# A nanobody against 5-formyltetrahydrofolate cyclo-ligase

The target is a 5-formyltetrahydrofolate cyclo-ligase from Candidatus Gottesmanbacteria, or possibly one domain of it. The site centres on an exposed strand, S70 to P74, and a neighbouring helix carrying R58, I61, S62, L65 and Q66. Loops contribute hydrophobic residues such as V49 and I83, and the acidic E75, E79 and D85.

Target sequence: MTKNMIRRQMIARRKTISPSEKQRLDQAIHNNLLDRPEWRRAKTICIYVSLLQEVDTRSLISTSLQQQKSIIVPEKRHEETHITDVDLFIVPGIAFDPKGYRLGWGKGYYDRLLTGVKAIKIGLAYSFQIVPRLPHKKYDIPMDIVITEAGIVIPAEEPGSSQDKTWIPDQVRNDKKTT

Starting nanobody: EVQLVESGGGLVQPGGSLRLSCAASGRTSNINVMAWFRQAPGQEREFVAGIFISYGFALYADSVRGRFTNSRDNSKNTLYLQMNSLRAEDTAVYYCAAIKGNIVVVNNPGKGYDYWGQGTLVTVSS

Folding the sequences together gives this model.
Amino acid sequence: MTKNMIRRQMIARRKTISPSEKQRLDQAIHNNLLDRPEWRRAKTICIYVSLLQEVDTRSLISTSLQQQKSIIVPEKRHEETHITDVDLFIVPGIAFDPKGYRLGWGKGYYDRLLTGVKAIKIGLAYSFQIVPRLPHKKYDIPMDIVITEAGIVIPAEEPGSSQDKTWIPDQVRNDKKTT
Amino acid sequence: EVQLVESGGGLVQPGGSLRLSCAASGRTSNINVMAWFRQAPGQEREFVAGIFISYGFALYADSVRGRFTNSRDNSKNTLYLQMNSLRAEDTAVYYCAAIKGNIVVVNNPGKGYDYWGQGTLVTVSS
Repeated sequence: MTKNMIRRQMIARRKTISPSEKQRLDQAIHNNLLDRPEWRRAKTICIYVSLLQEVDTRSLISTSLQQQKSIIVPEKRHEETHITDVDLFIVPGIAFDPKGYRLGWGKGYYDRLLTGVKAIKIGLAYSFQIVPRLPHKKYDIPMDIVITEAGIVIPAEEPGSSQDKTWIPDQVRNDKKTT
Repeated sequence: EVQLVESGGGLVQPGGSLRLSCAASGRTSNINVMAWFRQAPGQEREFVAGIFISYGFALYADSVRGRFTNSRDNSKNTLYLQMNSLRAEDTAVYYCAAIKGNIVVVNNPGKGYDYWGQGTLVTVSS
């Protein structure tokens, strides 16, 4: 399936969500995000302002103020801006895959914004926006985590890297050594 | 070049209302955010309310949520702050600020606001 076919499918599917269903899905995604240690530890967040059919972030931005976080909103009209000193990026997309690759509108804005960024990158999506595989280029920046109403996608590490690997994440394997 | 001029401050009793205005003039076409900050005597400036112009999205500090309303008249390049149910702790000089092109930290006055007004004093006392 081509990128444009995936975009058309996802745009059409998002339009079918009723307002009450959207509110329920958004709340579940918010709960999953707010429970993450990456969210709780972040002091400065870079977060998109949601469009009508995106996962809602307007209430998350208000929650960020209540939690005394510093808030940066990317301004796409001024692409020469480099954003530094960010602990956590909250990123939109039309689709995501299990490796964390993201499909956007095709303008490359987030790929440029996230180039060289070491901070945690979290994509927000409805579960139907998770596709088995996205075409991607070597410059495309994958998410570290994708959060949906149905659960949290943590991309598997690639073999052969010292960061990748067969390492067992602490929260999965280290509960035995609690003392 | 952008100039910001606040008006509408004054003396009001607790529970009263005021409407502040911030008129923007000059090269205003690329303003992304307009915001209100306030500074009480002996304190740092603090974020009160902001509006993301391209999104029409208003954001409020907890201390003012539900009492203050930010709005903008696009035809006049004017930001308004409707302040209801005023309290003594709202006494401060209120500053209008704007970001042009570069968004660094929306709720921090020391990071990225390019333009500032001179301030308008609001005093809430009986």

Residues are numbered sequentially along each chain, without an antibody numbering scheme. Initially, the nanobody's CDR2 rests mainly on the helix and V49, while CDR3 lies along the strand. Each trial modifies the incumbent, the best design so far, and is compared with it. All structures and binding effects here are computed, and none is measured.

## 1. V105→R

With V105→R in CDR3, predicted affinity rises. The valine packs against the target's S70 and I72. Arginine gives up S70, keeps I72 and reaches D85 to form a salt bridge, while the binder's Y55 picks up target L51. A long aliphatic stem with a positive tip seems well suited to a hydrophobic spot beside an acid. R105 is carried forward.

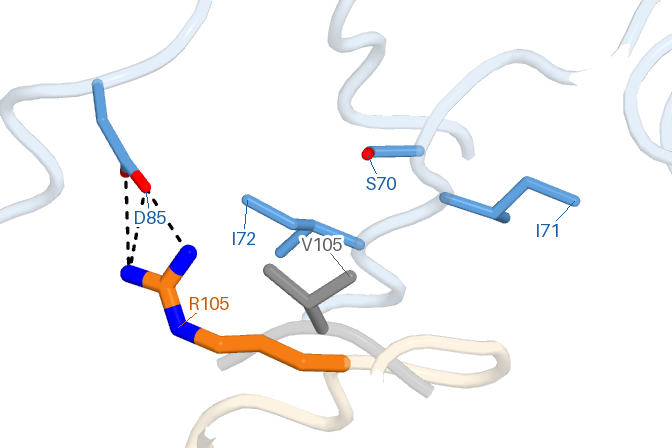
V105→R beside target S70, I71, I72 and D85, with the old side chain gray, the new one orange and target residues blue. In every panel, a dashed line is a polar contact in that particular model; the text counts only contacts that most of the models share.

## 2. V106→A

The CDR3 replacement V106→A scores far below the incumbent. The backbone hydrogen bond to target I71 survives, but alanine no longer packs against that residue, and the binder's Y55 loses L51. Backbone pairing apparently needs the support of a larger hydrophobic side chain. Valine stays.

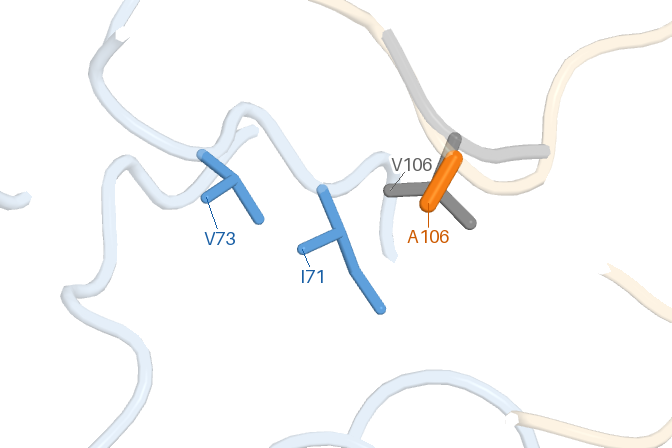
V106→A with target I71 and V73.

## 3. N107→T

Predicted affinity falls sharply with N107→T. This CDR3 asparagine packs on target L65 and hydrogen-bonds to the backbone of K69 and I71. Threonine only grazes that region. It is polar too, but its short, branched side chain probably cannot reach the backbone groups that the amide does. Asparagine is retained.

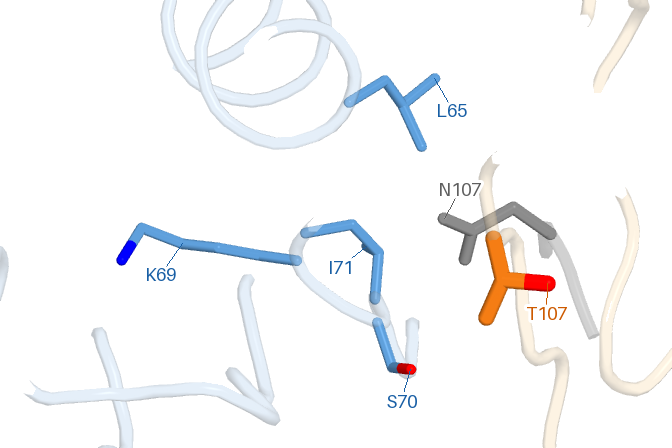
N107→T among target L65, K69, S70 and I71.

## 4. N108→Q

N108→Q, one step along CDR3, scores above the incumbent. The asparagine has no persistent contact with the target, whereas glutamine packs on S70, plausibly because of its extra methylene. Further up the loop, the binder's I103 gains target P74. Q108 joins R105 in the incumbent.

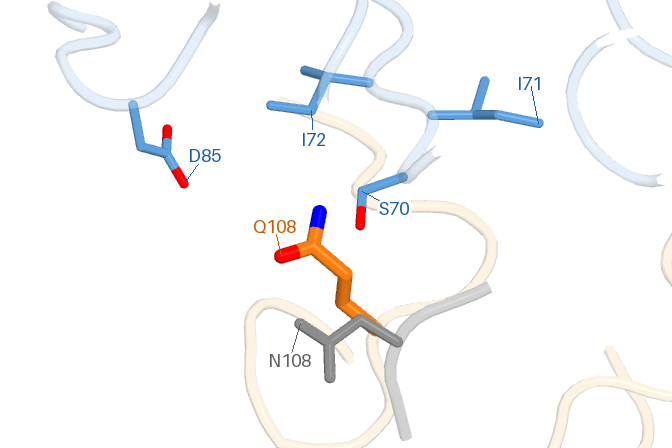
N108→Q with target S70, I71, I72 and D85.

## 5. L59→H

Making L59→H in CDR2 brings a large fall in predicted affinity. Leucine lies against I61, S62 and L65 on the target helix, and histidine keeps only L65. The binder's N32 also loses target E75. A flat, polar ring seems a poor substitute on this largely hydrophobic face, and leucine remains.

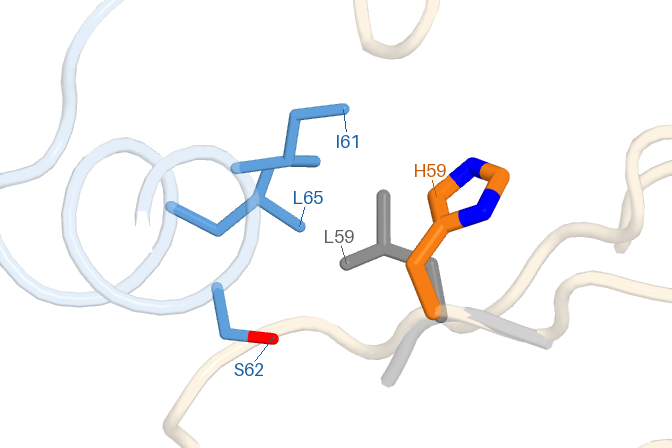
L59→H against target I61, S62 and L65.

## 6. I99→T + N102→P + V106→I

Together, the CDR3 replacements I99→T + N102→P + V106→I score above the incumbent. Position 99 has no lasting target contact before or after. Proline at 102 preserves the backbone hydrogen bond to target E75 and trades packing on H78 for E79. Isoleucine at 106 keeps both backbone bonding and packing with I71, and extends to V73. Meanwhile, the binder's V104 stops packing on V73, and its K111 loses a salt bridge to D85.

Proline may stiffen the loop and isoleucine may fill the interface better, but this trial cannot apportion the credit. All three are carried forward.

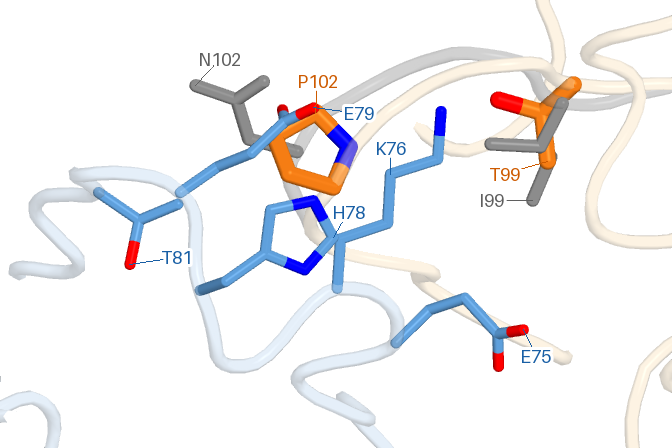
N102→P and I99→T, shown with target E75, K76, H78, E79 and T81.

## 7. I103→F

I103→F leaves predicted affinity essentially unchanged. The CDR3 isoleucine packs on target P74, T81 and I83, and phenylalanine adds I72, H82 and L113. The binder also gains hydrogen bonds from N32 to R77 and from K100 to H78, and P102 touches E80. There is evidently room for a ring, though the contacts do not explain why it brings no benefit. The incumbent keeps isoleucine.

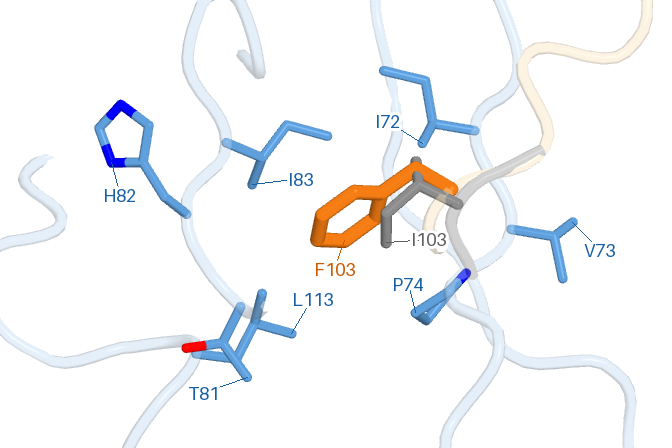
I103→F among target I72, P74, T81, H82, I83 and L113.

## 8. L59→K

The L59→K variant scores far below the incumbent. It cannot be placed reliably on the target, so there are no new contacts to interpret. Lysine would bring a charge to where leucine covers target I61, S62 and L65. Taken with histidine, this suggests that the position needs a nonpolar side chain. L59 stays.

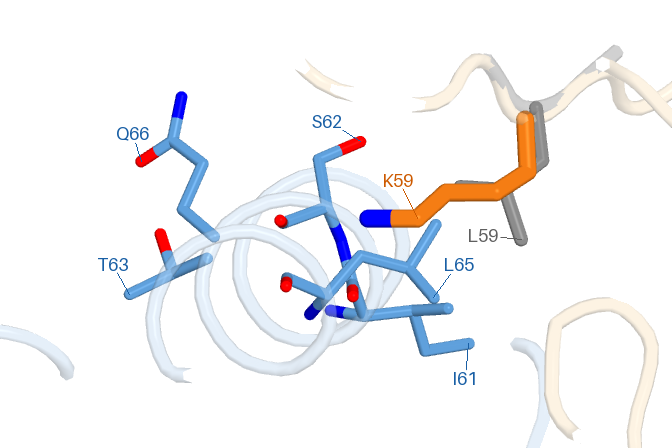
L59→K laid onto the earlier design's pose, beside target I61, S62, T63, L65 and Q66.

## 9. N107→T

Tried on the present incumbent, N107→T lowers predicted affinity steeply. The hydrogen bonds to the backbone of target K69 and I71 disappear, and threonine merely brushes L65 and S70. The binder's framework F47 also loses L65, although Y55 gains a hydrogen bond to R58. The preference for asparagine thus holds in both backgrounds, and it is kept.

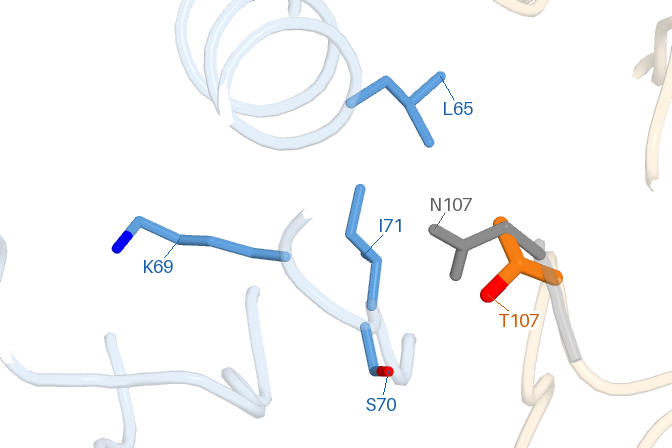
N107→T with target L65, K69, S70 and I71.

## 10. F57→S + I103→F + V104→I

The combination F57→S + I103→F + V104→I scores below the incumbent. In CDR2, F57 packs on target V49, R58 and I61, while serine hardly meets the first two and misses I61. The nearby binder L59 loses S62 and L65. In CDR3, F103 spreads out as before, and I104 keeps the backbone bond to V73 but drops valine's packing on E75.

New contacts from the binder's S54, Y55 and P102 to target R77, P74 and E80, respectively, do not compensate. Lost helix packing is a plausible cause, but the replacements are not separated here. None is adopted.

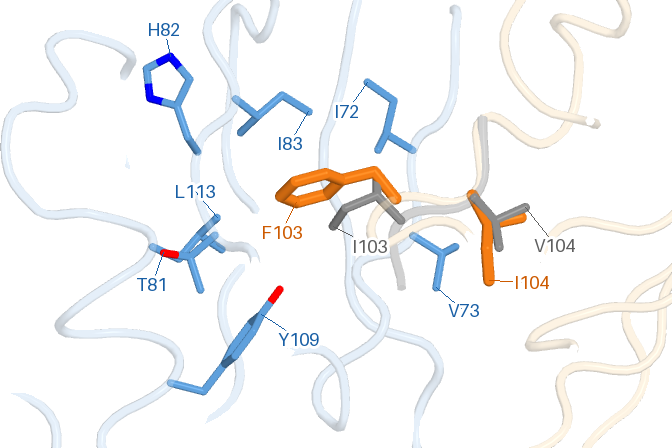
I103→F and V104→I, shown with target I72, V73, T81, H82, I83, Y109 and L113.

## 11. F57→S

On its own, F57→S sends predicted affinity far down. Serine hydrogen-bonds to target R58 but gives up the ring's packing on V49, R58 and I61. The binder's L59 exchanges S62 and L65 for R58, while I103 gains I72 and I106 gains L65. The ring appears both to cover hydrophobic surface and to keep its neighbour seated on the helix. F57 is retained.

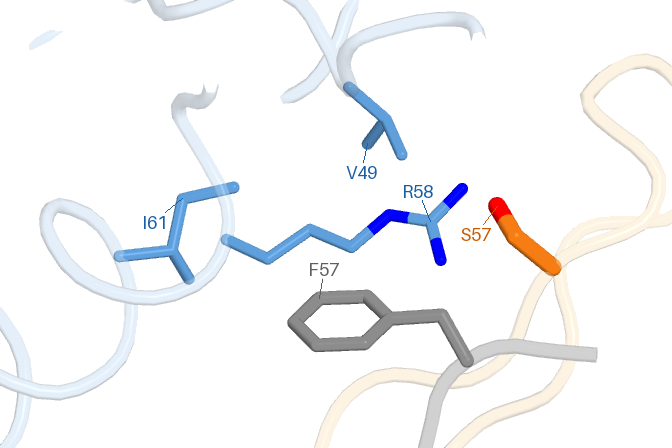
F57→S beside target V49, R58 and I61.

## 12. Y113→L

Y113→L, near the end of the binder's CDR3, scores far below the incumbent. Neither side chain makes steady contact with the target, so direct contacts offer no explanation. Elsewhere, the binder's I106 loses packing on I71 and V73, and F52 loses V49, while R105, N107 and Q108 gain contacts with T84, I71 and S70, respectively. Tyrosine may support the loop's shape from within the nanobody, and it stays.

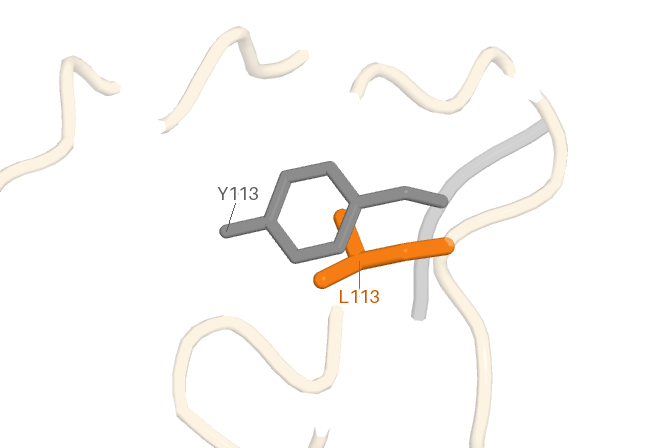
Y113→L in the binder, with no target residue close enough to be drawn.

## 13. I106→T

Predicted affinity drops heavily with I106→T. Threonine maintains backbone bonding and packing with target I71 but loses V73. Since the earlier valine managed with the same contacts, size is unlikely to be the whole story. Placing a hydroxyl against hydrophobic residues probably carries its own cost. Isoleucine remains.

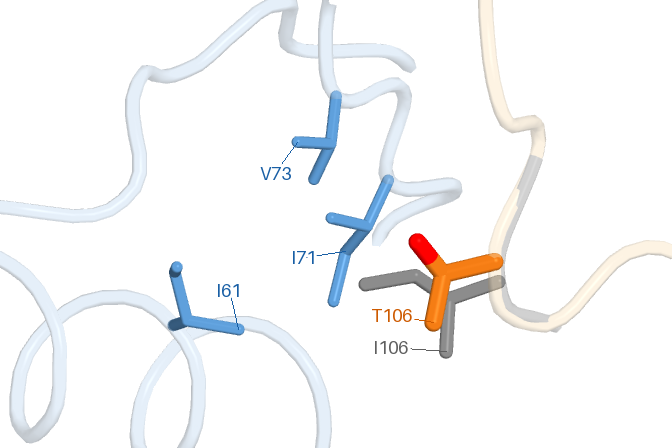
I106→T with target I61, I71 and V73.

## 14. V104→E

With V104→E, the design scores far below the incumbent. Valine bonds through its backbone to target V73 and packs on E75. Glutamate does neither, making only glancing contact with I71, I72 and H82. The binder's P102 loses its bond to E75, and I103 loses P74 and I83. Repulsion from E75 may be what dislodges this stretch of CDR3. Valine is kept.

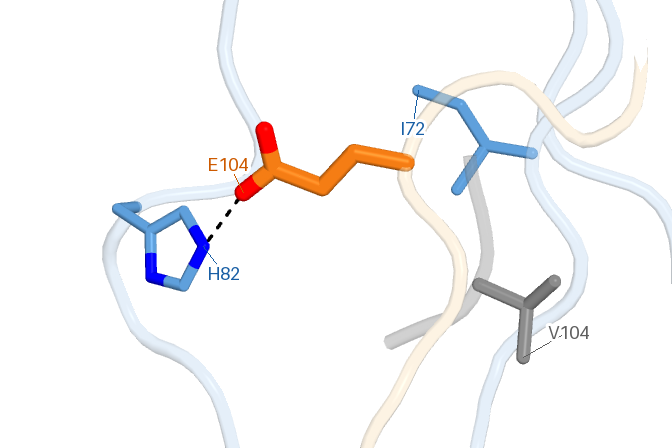
V104→E, with the old binder laid onto the new pose beside target I72 and H82.

## 15. F57→I

F57→I produces a steep fall in predicted affinity. Isoleucine still packs on target V49 and R58 but misses I61. As with serine, the binder's L59 loses S62 and L65, and a new hydrogen bond from Q108 to S70 does not make up for it. Hydrophobicity alone seems insufficient without the ring's reach and breadth. Phenylalanine stays.

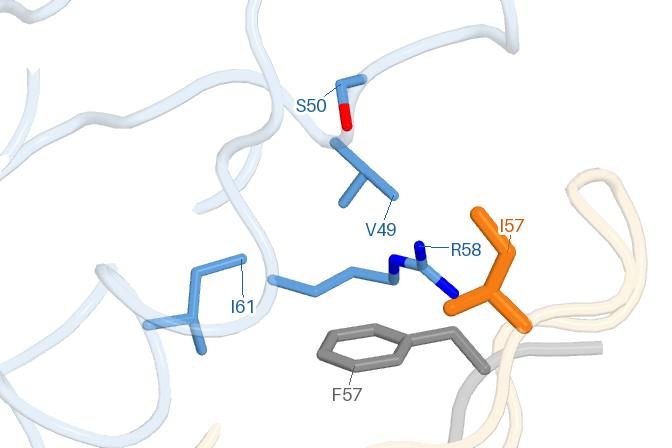
F57→I among target V49, S50, R58 and I61.

## 16. R105→G

R105→G scores below the incumbent. Removing the side chain removes the salt bridge to target D85 and leaves only faint contact with I71 and I72. The binder's F57 loses V49 and I103 loses P74, although Y55 gains a hydrogen bond to R58. This fits the idea that arginine supplies both packing and charge, and glycine may also loosen the loop. Arginine remains.

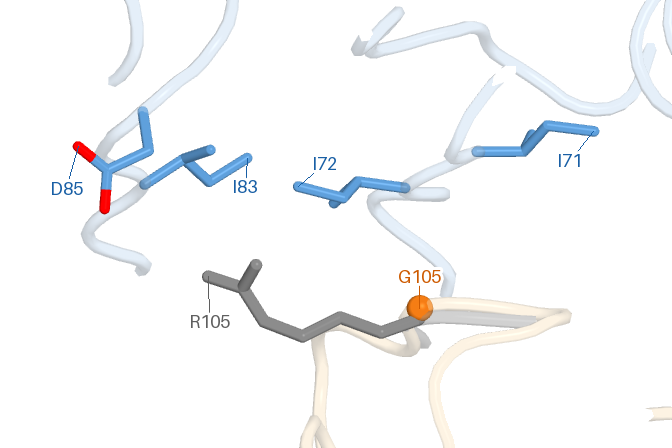
R105→G with target I71, I72, I83 and D85.

## 17. N107→D

On making N107→D, predicted affinity falls a long way. Aspartate has nearly the same shape as asparagine and still packs on target L65, but the bonds to the backbone of K69 and I71 vanish. The binder's F47 loses L65, F52 loses V49 and R105 loses its salt bridge, despite gains by I103 on I72 and Q108 on S70. A carboxylate cannot donate hydrogen bonds, so the threonine and aspartate results together suggest that a correctly placed donor matters. N107 is retained.

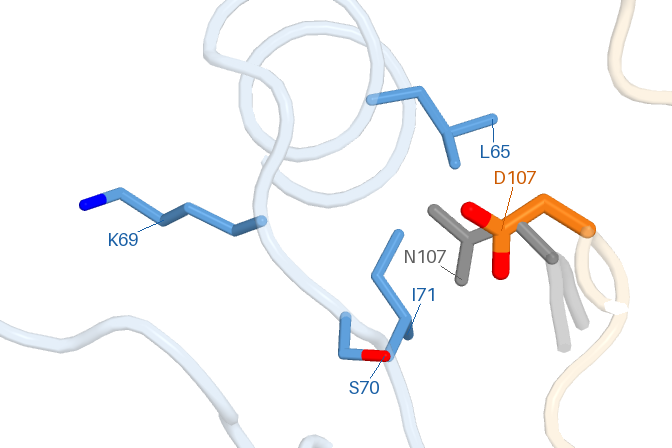
N107→D beside target L65, K69, S70 and I71.

## 18. F52→Y

The CDR2 replacement F52→Y scores below the incumbent. Phenylalanine packs on target V49 and V73, and tyrosine keeps only V73. The binder's P102 and V104 lose their backbone bonds to E75 and V73, and I103 slips from P74 to gain I72, while R105 adds contacts with S70 and the D85 backbone. The added hydroxyl may crowd the place where CDR3 meets the strand. Phenylalanine stays.

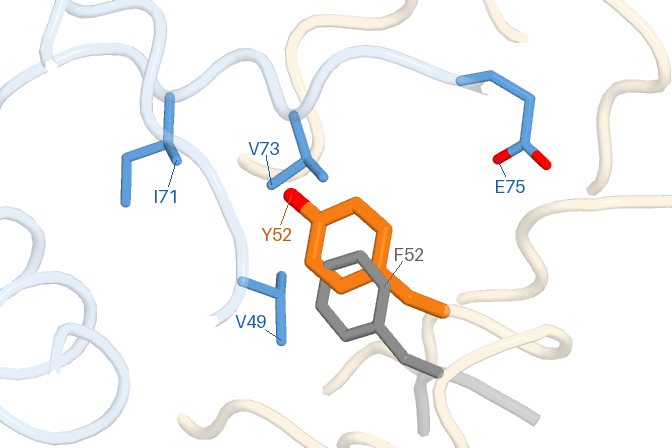
F52→Y with target V49, I71, V73 and E75.

## The resulting design

The best design is the one from trial 6, carrying I99→T + N102→P + V105→R + V106→I + N108→Q, all in CDR3. It scores far above the starting nanobody, and its interface is predicted with confidence.

Final nanobody: EVQLVESGGGLVQPGGSLRLSCAASGRTSNINVMAWFRQAPGQEREFVAGIFISYGFALYADSVRGRFTNSRDNSKNTLYLQMNSLRAEDTAVYYCAATKGPIVRINQPGKGYDYWGQGTLVTVSS

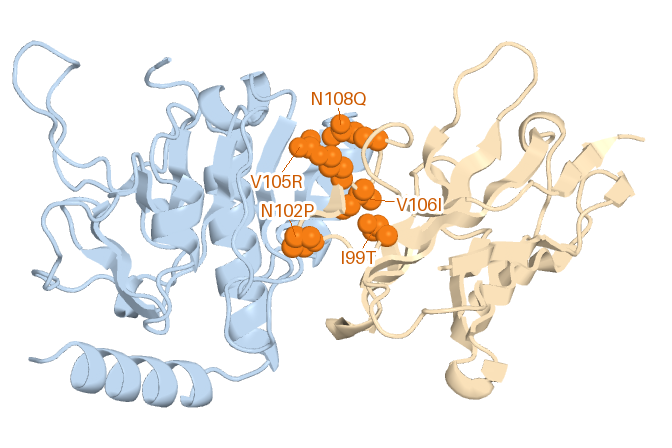
The whole final complex, with the target pale blue, the binder pale orange and side chains that differ from the start as orange spheres.

## What this target wants

The predictions favor a CDR3 that follows the target strand, with backbone bonds from binder positions 102, 104 and 106 to E75, V73 and I71. They favor a branched hydrophobe at 106, asparagine at 107 to bond with the backbone of K69 and I71, arginine at 105 to span I72 and D85, and glutamine at 108 to reach S70. Position 103 accepts isoleucine or phenylalanine. Valine suits 104, while T99, P102 and I106 are supported as an improvement only in combination.

In CDR2, the models favor phenylalanines at 52 and 57 and leucine at 59, covering target V49, V73 and the helix face around I61 and L65. They disfavor polar or charged side chains at 59 and 106, alanine at 106, loss of the ring at 57, a hydroxyl at 52, an acid at 104 or 107, threonine at 107 and glycine at 105. The binder's Y113 is also predicted to be worth keeping, although it makes no steady contact with the target.